The target is an LGFP repeat protein from Mycobacteriaceae.

Target sequence: MEGSFRTTCGAILCVLLCTCVSPTANSDVYQDYSTEPNGSHPAVFDSGQTAILTYTPNEAARPTIYGGRSIITYNGPGRGAGYATAQLGATASYVEADWNLGSGGTTSGALALGLYATAIPSGYLGDTLTPDSPAHVVFLDDHFEYGVWQNHGLAVIANVPYGRRFTTETQHVAVYVDKAAGQAWVLGPTGAVYGPFTHPQIKDVTAPYVTVEQFYGNASTDTRVEIQRWRASSDPVNPPMPRQ

Starting binder sequence: MDLSIIRQAVKDINPELFEDADPDEDEDDDWDFKFEPGDYMDVPGVMASYKDIFYFIPFAVLEKL

Every structure and binding outcome here is a computational prediction, not a measurement.

What happens when the binder has aspartate in place of Glu16 and histidine in place of Phe56?

Prediction: The effect is negative, and the starting design remains the current lead. There, Glu16 rests on the target's Pro200, while Phe56 lies against target Leu154 and shares a backbone hydrogen bond with it. The variant cannot be placed reliably. Polar histidine may suit the leucine poorly, though the shorter acid could also matter.

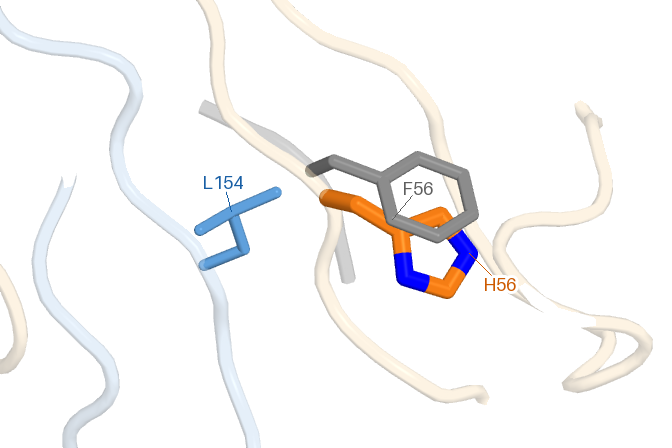
Histidine in place of Phe56 near Leu154, with the old side chain gray, the new one orange and target residues blue. Throughout, dashed lines are the polar contacts of just the one model drawn; only those that persist from model to model count as bonds in the text.

How does the binder fare with isoleucine in place of Val43 and tyrosine in place of Pro44?

Prediction: The effect is positive, making this variant the current lead. In the binder's second strand, Val43 touches the target's Arg79, Tyr124 and Gly126, whereas isoleucine meets Thr128. Tyrosine brushes target Leu125 and Gly126, where proline had no steady contact. Binder Asp39 also gains a salt bridge to target Arg79, so the benefit may be partly indirect.

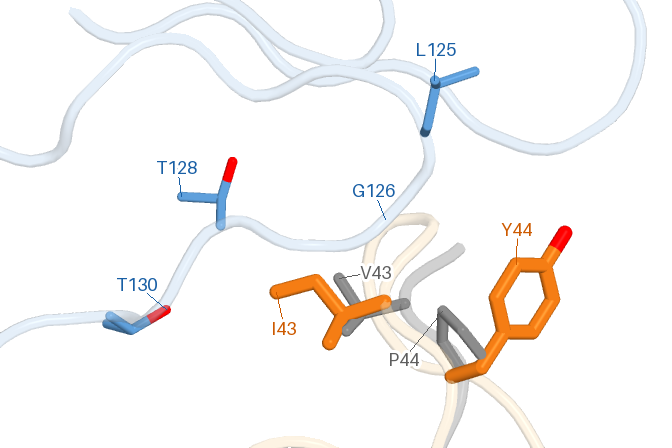
Isoleucine in place of Val43 and tyrosine in place of Pro44, with target Leu125, Gly126 and Thr128.

What about tyrosine in place of Phe54 and arginine in place of Tyr55?

Prediction: A strongly negative effect follows. In the binder's third strand, Phe54 pairs backbones with the target's Val156, and Tyr55 covers target Ala155. No dependable binding position emerges for the variant. Trading a ring for a charge over the nonpolar alanine is a plausible cause.

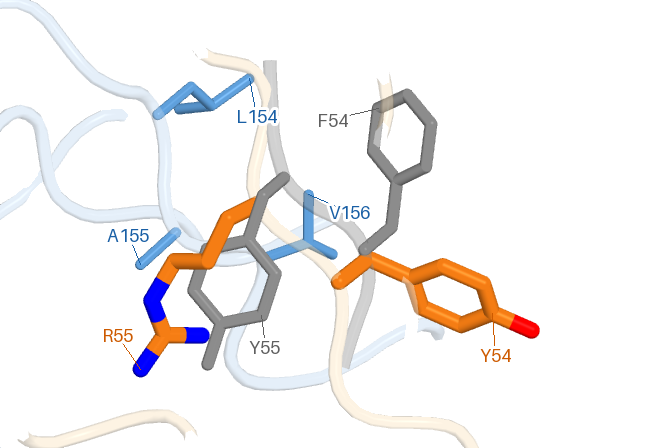
Tyrosine in place of Phe54 and arginine in place of Tyr55, with target Leu154, Ala155 and Val156.

What comes of histidine in place of Pro15, leucine in place of Ile43, tryptophan in place of Phe56 and leucine in place of Pro58?

Prediction: The effect is large and negative. The current lead sets Ile43 against the target's Thr128, Phe56 against Trp149, and Pro58 against Leu129 and His152, while Pro15 grazes Gln150. The variant's placement is uncertain. Larger side chains at 56 and 58 may crowd the interface, but no single substitution can be blamed.

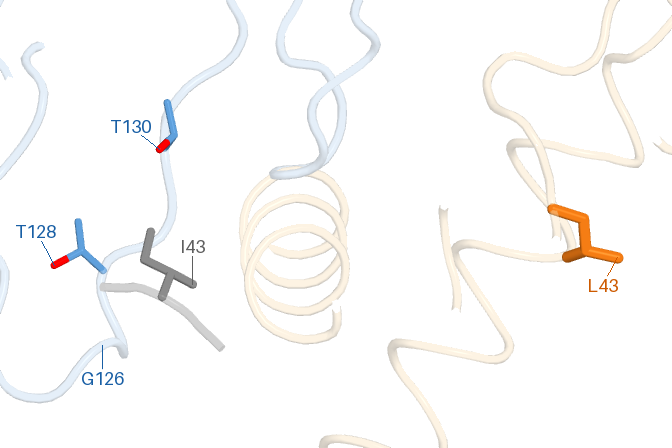
Leucine in place of Ile43, with target Gly126, Thr128 and Thr130.

How about methionine in place of both Glu16 and Pro58?

Prediction: This pair has a strongly negative effect. Glu16 sits on the target's Pro200 and Pro58 on Leu129 and His152, and the variant has no trustworthy fit. Flexible methionine may be a poor stand-in for the compact proline that constrains the binder's third strand.

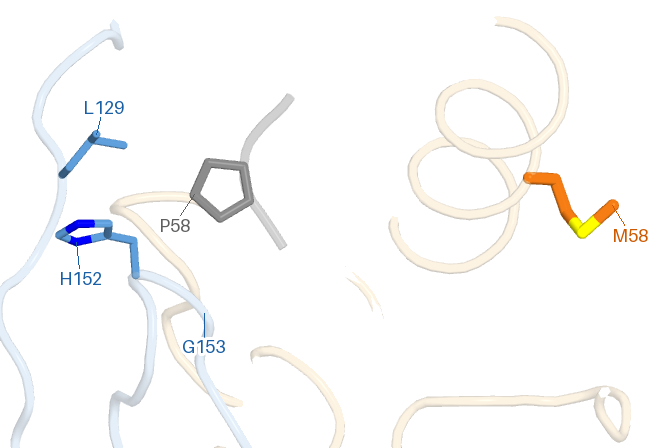
Methionine in place of Pro58, with target Leu129, His152 and Gly153.

What results from serine in place of Asp12, phenylalanine in place of Asn14, arginine in place of Phe54 and lysine in place of Glu63?

Prediction: Together they have a positive effect, and the variant becomes the current lead. The binder shifts on the target. Loop residue 14 trades a hydrogen bond to target His199 for packing across Gln150, Gly153, Leu154 and Ala155. Arg54 keeps the backbone pairing with target Val156 and adds a salt bridge to Glu145. These gains plausibly outweigh the loss of residue 12's backbone bonds to target Gln150 and Asn151. Residue 63 has no steady contact either way.

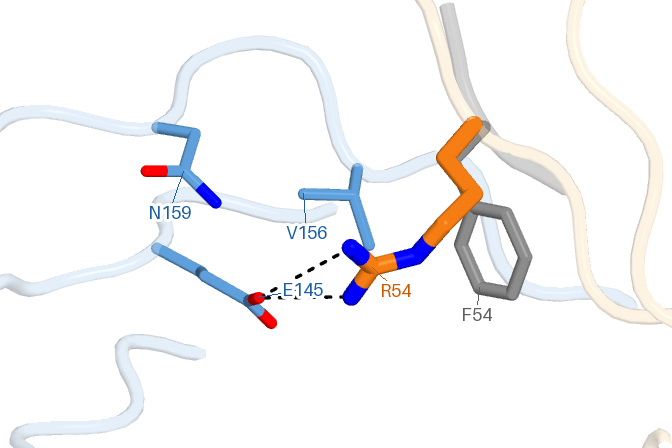
Arginine in place of Phe54, with target Glu145, Val156 and Asn159.

What does alanine in place of Ile13 do?

Prediction: On its own it has a positive effect, so it is carried forward. This residue of the binder's first helix keeps its backbone hydrogen bond to the target's Gln150 and gains one to Asn151. The smaller side chain probably lets the helix settle closer to that turn.

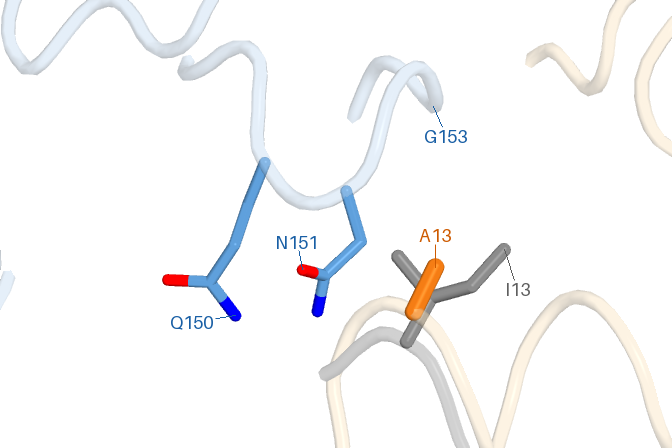
Alanine in place of Ile13, with target Gln150, Asn151 and Gly153.

What follows from arginine in place of Phe14, lysine in place of Glu16, glutamine in place of Asp42 and alanine in place of Pro58?

Prediction: The effect is heavily negative, with no reliable placement. At stake are Phe14's packing around the target's Leu154, Glu16's hydrogen bonds to Gln150 and His199, Asp42's bond to Tyr83, and Pro58's light contact near His152. Putting a charge on Phe14's largely nonpolar patch is one likely cost.

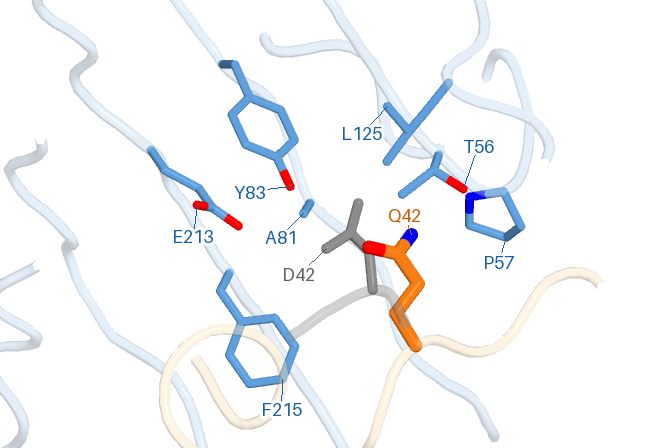
Glutamine in place of Asp42, with target residues including Thr56, Ala81, Tyr83 and Glu213.

And phenylalanine in place of Leu17 with histidine in place of Tyr55?

Prediction: Again the effect is strongly negative. Both original residues meet the target's Ala155, Leu17 only faintly, and the variant cannot be positioned with confidence. Histidine may cover the alanine less well than tyrosine, or the added phenylalanine may crowd it.

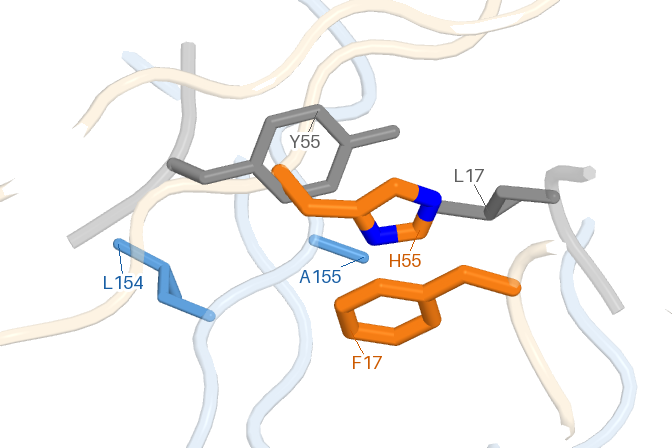
Phenylalanine in place of Leu17 and histidine in place of Tyr55, with target Leu154 and Ala155.

What is the effect of isoleucine in place of Phe56?

Prediction: It is about neutral, and the current lead stays. Isoleucine loses contact with the target's Trp149 but keeps the packing and backbone bond with Leu154. Meanwhile binder Tyr40 moves from target His136 to Glu145 and Val156. A nonpolar side chain seems sufficient at 56, even without a ring.

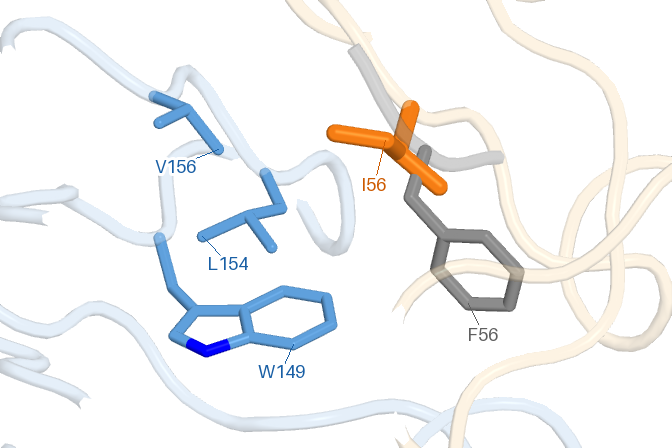
Isoleucine in place of Phe56, with target Trp149, Leu154 and Val156.

What happens with isoleucine in place of Ala13, tryptophan in place of Glu16, glutamine in place of Met41 and alanine in place of Val61?

Prediction: The combined effect is very negative, and the binding position becomes uncertain. The variant undoes the helpful alanine and removes the Glu16 side chain, which bonds to the target's Gln150 and His199. It also replaces Met41, which lies on target Val138, Glu213 and Phe215, and trims Val61, which skims Leu129 and His152. These costs may add up.

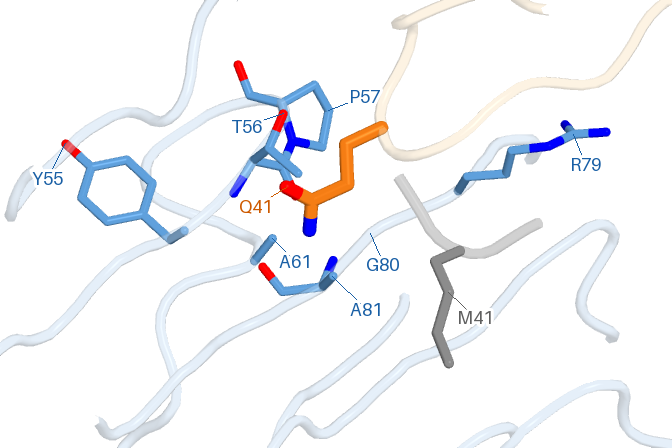
Glutamine in place of Met41, with target residues including Thr56, Arg79 and Ala81.

How do histidine in place of Met41 and glycine in place of Asp42 work out?

Prediction: Their effect is positive, and they join the current lead. In this binder loop, histidine keeps methionine's contact with the target's Phe215, reaches Leu140, and hydrogen bonds to Glu145 and, through its backbone, to Arg79. Glycine gives up aspartate's bond to target Tyr83 but removes a negative charge near Glu213. Both the new bonds and the relieved repulsion may contribute.

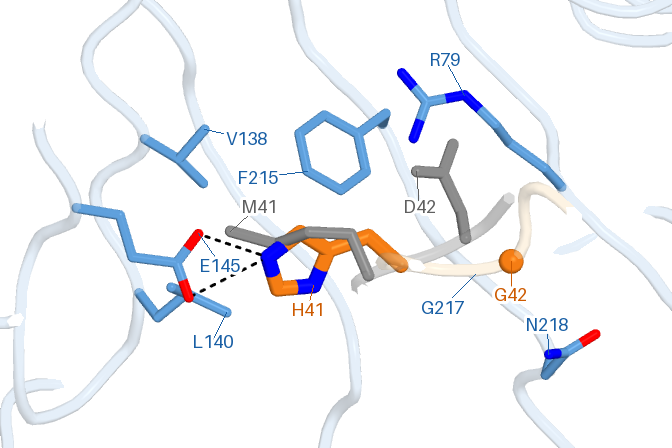
Histidine in place of Met41 and glycine in place of Asp42, with target Arg79, Leu140, Glu145 and Phe215.

What about leucine in place of Ala60?

Prediction: The effect is essentially nil, so alanine stays. From the binder's second helix, alanine just reaches the target's Gly126, Thr128 and Leu129, while leucine leans on Asp127 and Thr128. These polar residues may offer a greasy side chain little reward.

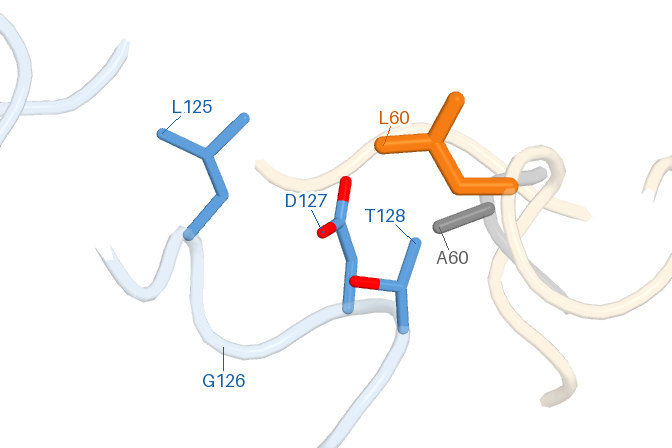
Leucine in place of Ala60, with target Gly126, Asp127 and Thr128.

What comes of glutamine in place of Ser12, glutamate in place of Tyr44, proline in place of Arg54 and lysine in place of Ile57?

Prediction: A large negative effect results, and the binder shifts. Residues 12 and 44 lose hydrogen bonds to the target's Asn151 and Asn218, respectively. Proline retains a backbone bond to target Val156 but forfeits the Glu145 salt bridge, and binder Phe14 slips off target Gly153 and Leu154. Lysine's new bond to the Asn151 backbone apparently cannot compensate.

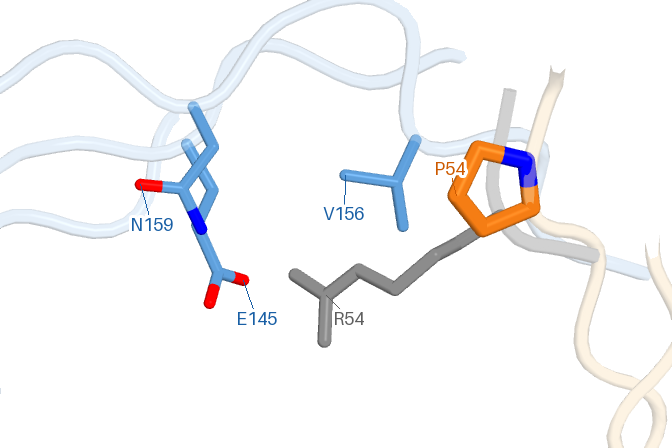
Proline in place of Arg54, with target Glu145, Val156 and Asn159.

How does the binder respond to serine in place of Asp2, proline in place of Tyr44, valine in place of Ala48 and valine in place of Ile57?

Prediction: The effect is close to neutral, leaving the current lead in place. Residues 2 and 48 have no steady target contact, and either residue at 57 only grazes the target's Gly153. Proline drops Tyr44's hydrogen bond to target Asn218, which suggests that bond is dispensable.

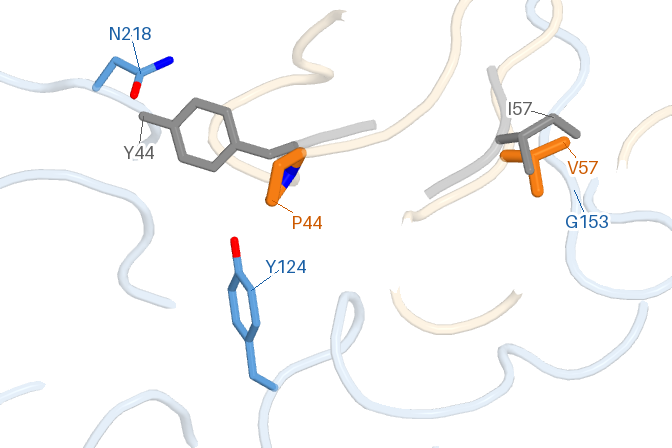
Proline in place of Tyr44 and valine in place of Ile57, with target Tyr124, Gly153 and Asn218.

What follows from glutamate in place of Asp39, arginine in place of both Ile43 and Phe56, and valine in place of Pro58?

Prediction: The effect is sharply negative, with no credible placement. In the current lead, Asp39 bonds to the target's Asn218, Ile43 meets Arg79 and Leu125, and Phe56 and Pro58 rest on Trp149. Arginine at 43 may repel target Arg79, and at 56 it would bring charge to a nonpolar surface.

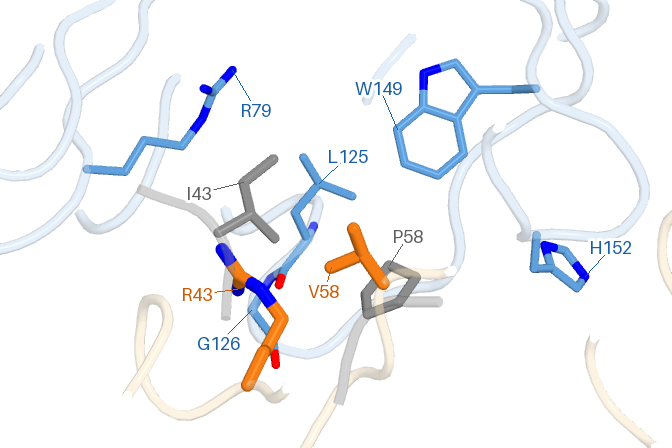
Arginine in place of Ile43 and valine in place of Pro58, with target Arg79, Leu125 and Trp149.

What do lysine in place of His41 and asparagine in place of Gly42 bring?

Prediction: They bring a negative effect. Lysine forms a salt bridge with the target's Glu213 and a hydrogen bond with His136, and asparagine touches Ala81. However, histidine's bonds to target Glu145 and Arg79 and its packing on Leu140 are gone. That arrangement seems worth more, even though binder Asp39 and Lys63 gain salt bridges too.

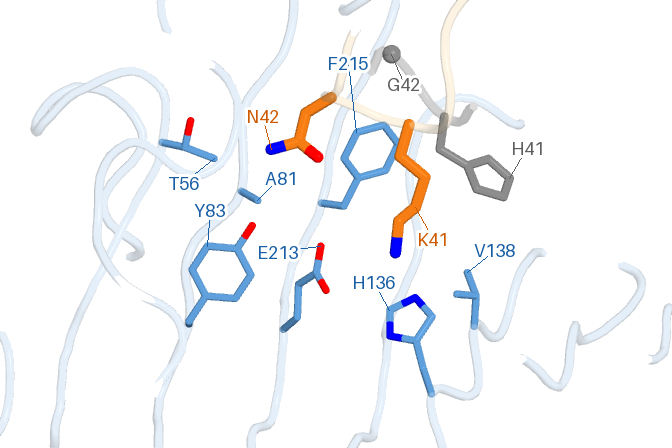
Lysine in place of His41 and asparagine in place of Gly42, with target Ala81, His136, Glu213 and Phe215.

What happens with leucine in place of Pro58 and isoleucine in place of Val61?

Prediction: The effect is strongly negative. Residue 61 stays on the target's His152, but residue 58 leaves Trp149 for Thr128. Losing proline's rigidity and its fit against tryptophan is the likelier cause, though the substitutions are not tested separately.

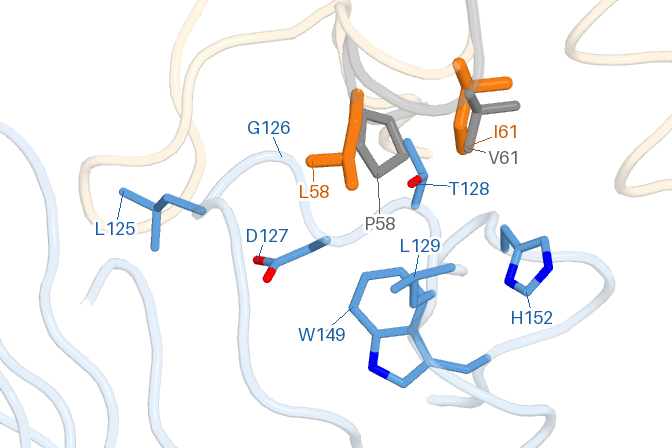
Leucine in place of Pro58 and isoleucine in place of Val61, with target Thr128, Trp149 and His152.

Which design is best overall?

Prediction: The variant that introduces His41 and Gly42 is best, with a confidently modelled interface and a large positive effect relative to the start. It also carries Ser12, Ala13, Phe14, Ile43, Tyr44, Arg54 and Lys63.

Final binder sequence: MDLSIIRQAVKSAFPELFEDADPDEDEDDDWDFKFEPGDYHGIYGVMASYKDIRYFIPFAVLKKL

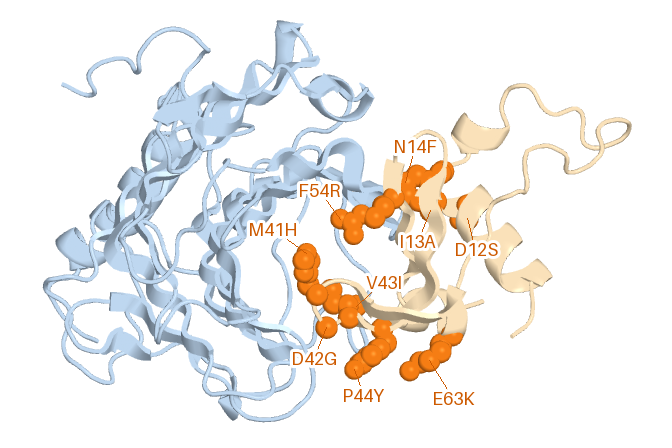
The final complex, with the target pale blue, the binder pale orange and side chains that differ from the start as orange spheres.

What does this target want from a binder?

The predictions favor a strand that pairs with the target's Leu154 and Val156 through binder residues 56 and 54. Along it, they favor arginine at 54 to reach target Glu145, tyrosine at 55 over Ala155, and nonpolar phenylalanine or isoleucine at 56. Binder Tyr40 and His41 also hydrogen bond to target Glu145, with glycine following at 42 and isoleucine at 43 against target Leu125. Near the target's Gln150 and Asn151, small alanine is favored at binder position 13, beside a phenylalanine at 14 for packing. Of the substitutions kept, only the alanine is shown to help alone.

Binder positions 2, 44, 48, 57 and 60 look tolerant of the changes tried. The predictions argue against polar or charged side chains at 56, a positive charge at 14 or 43, and replacing Glu16, Tyr55 or Pro58. Every such variant fares worse, although each also carries other substitutions.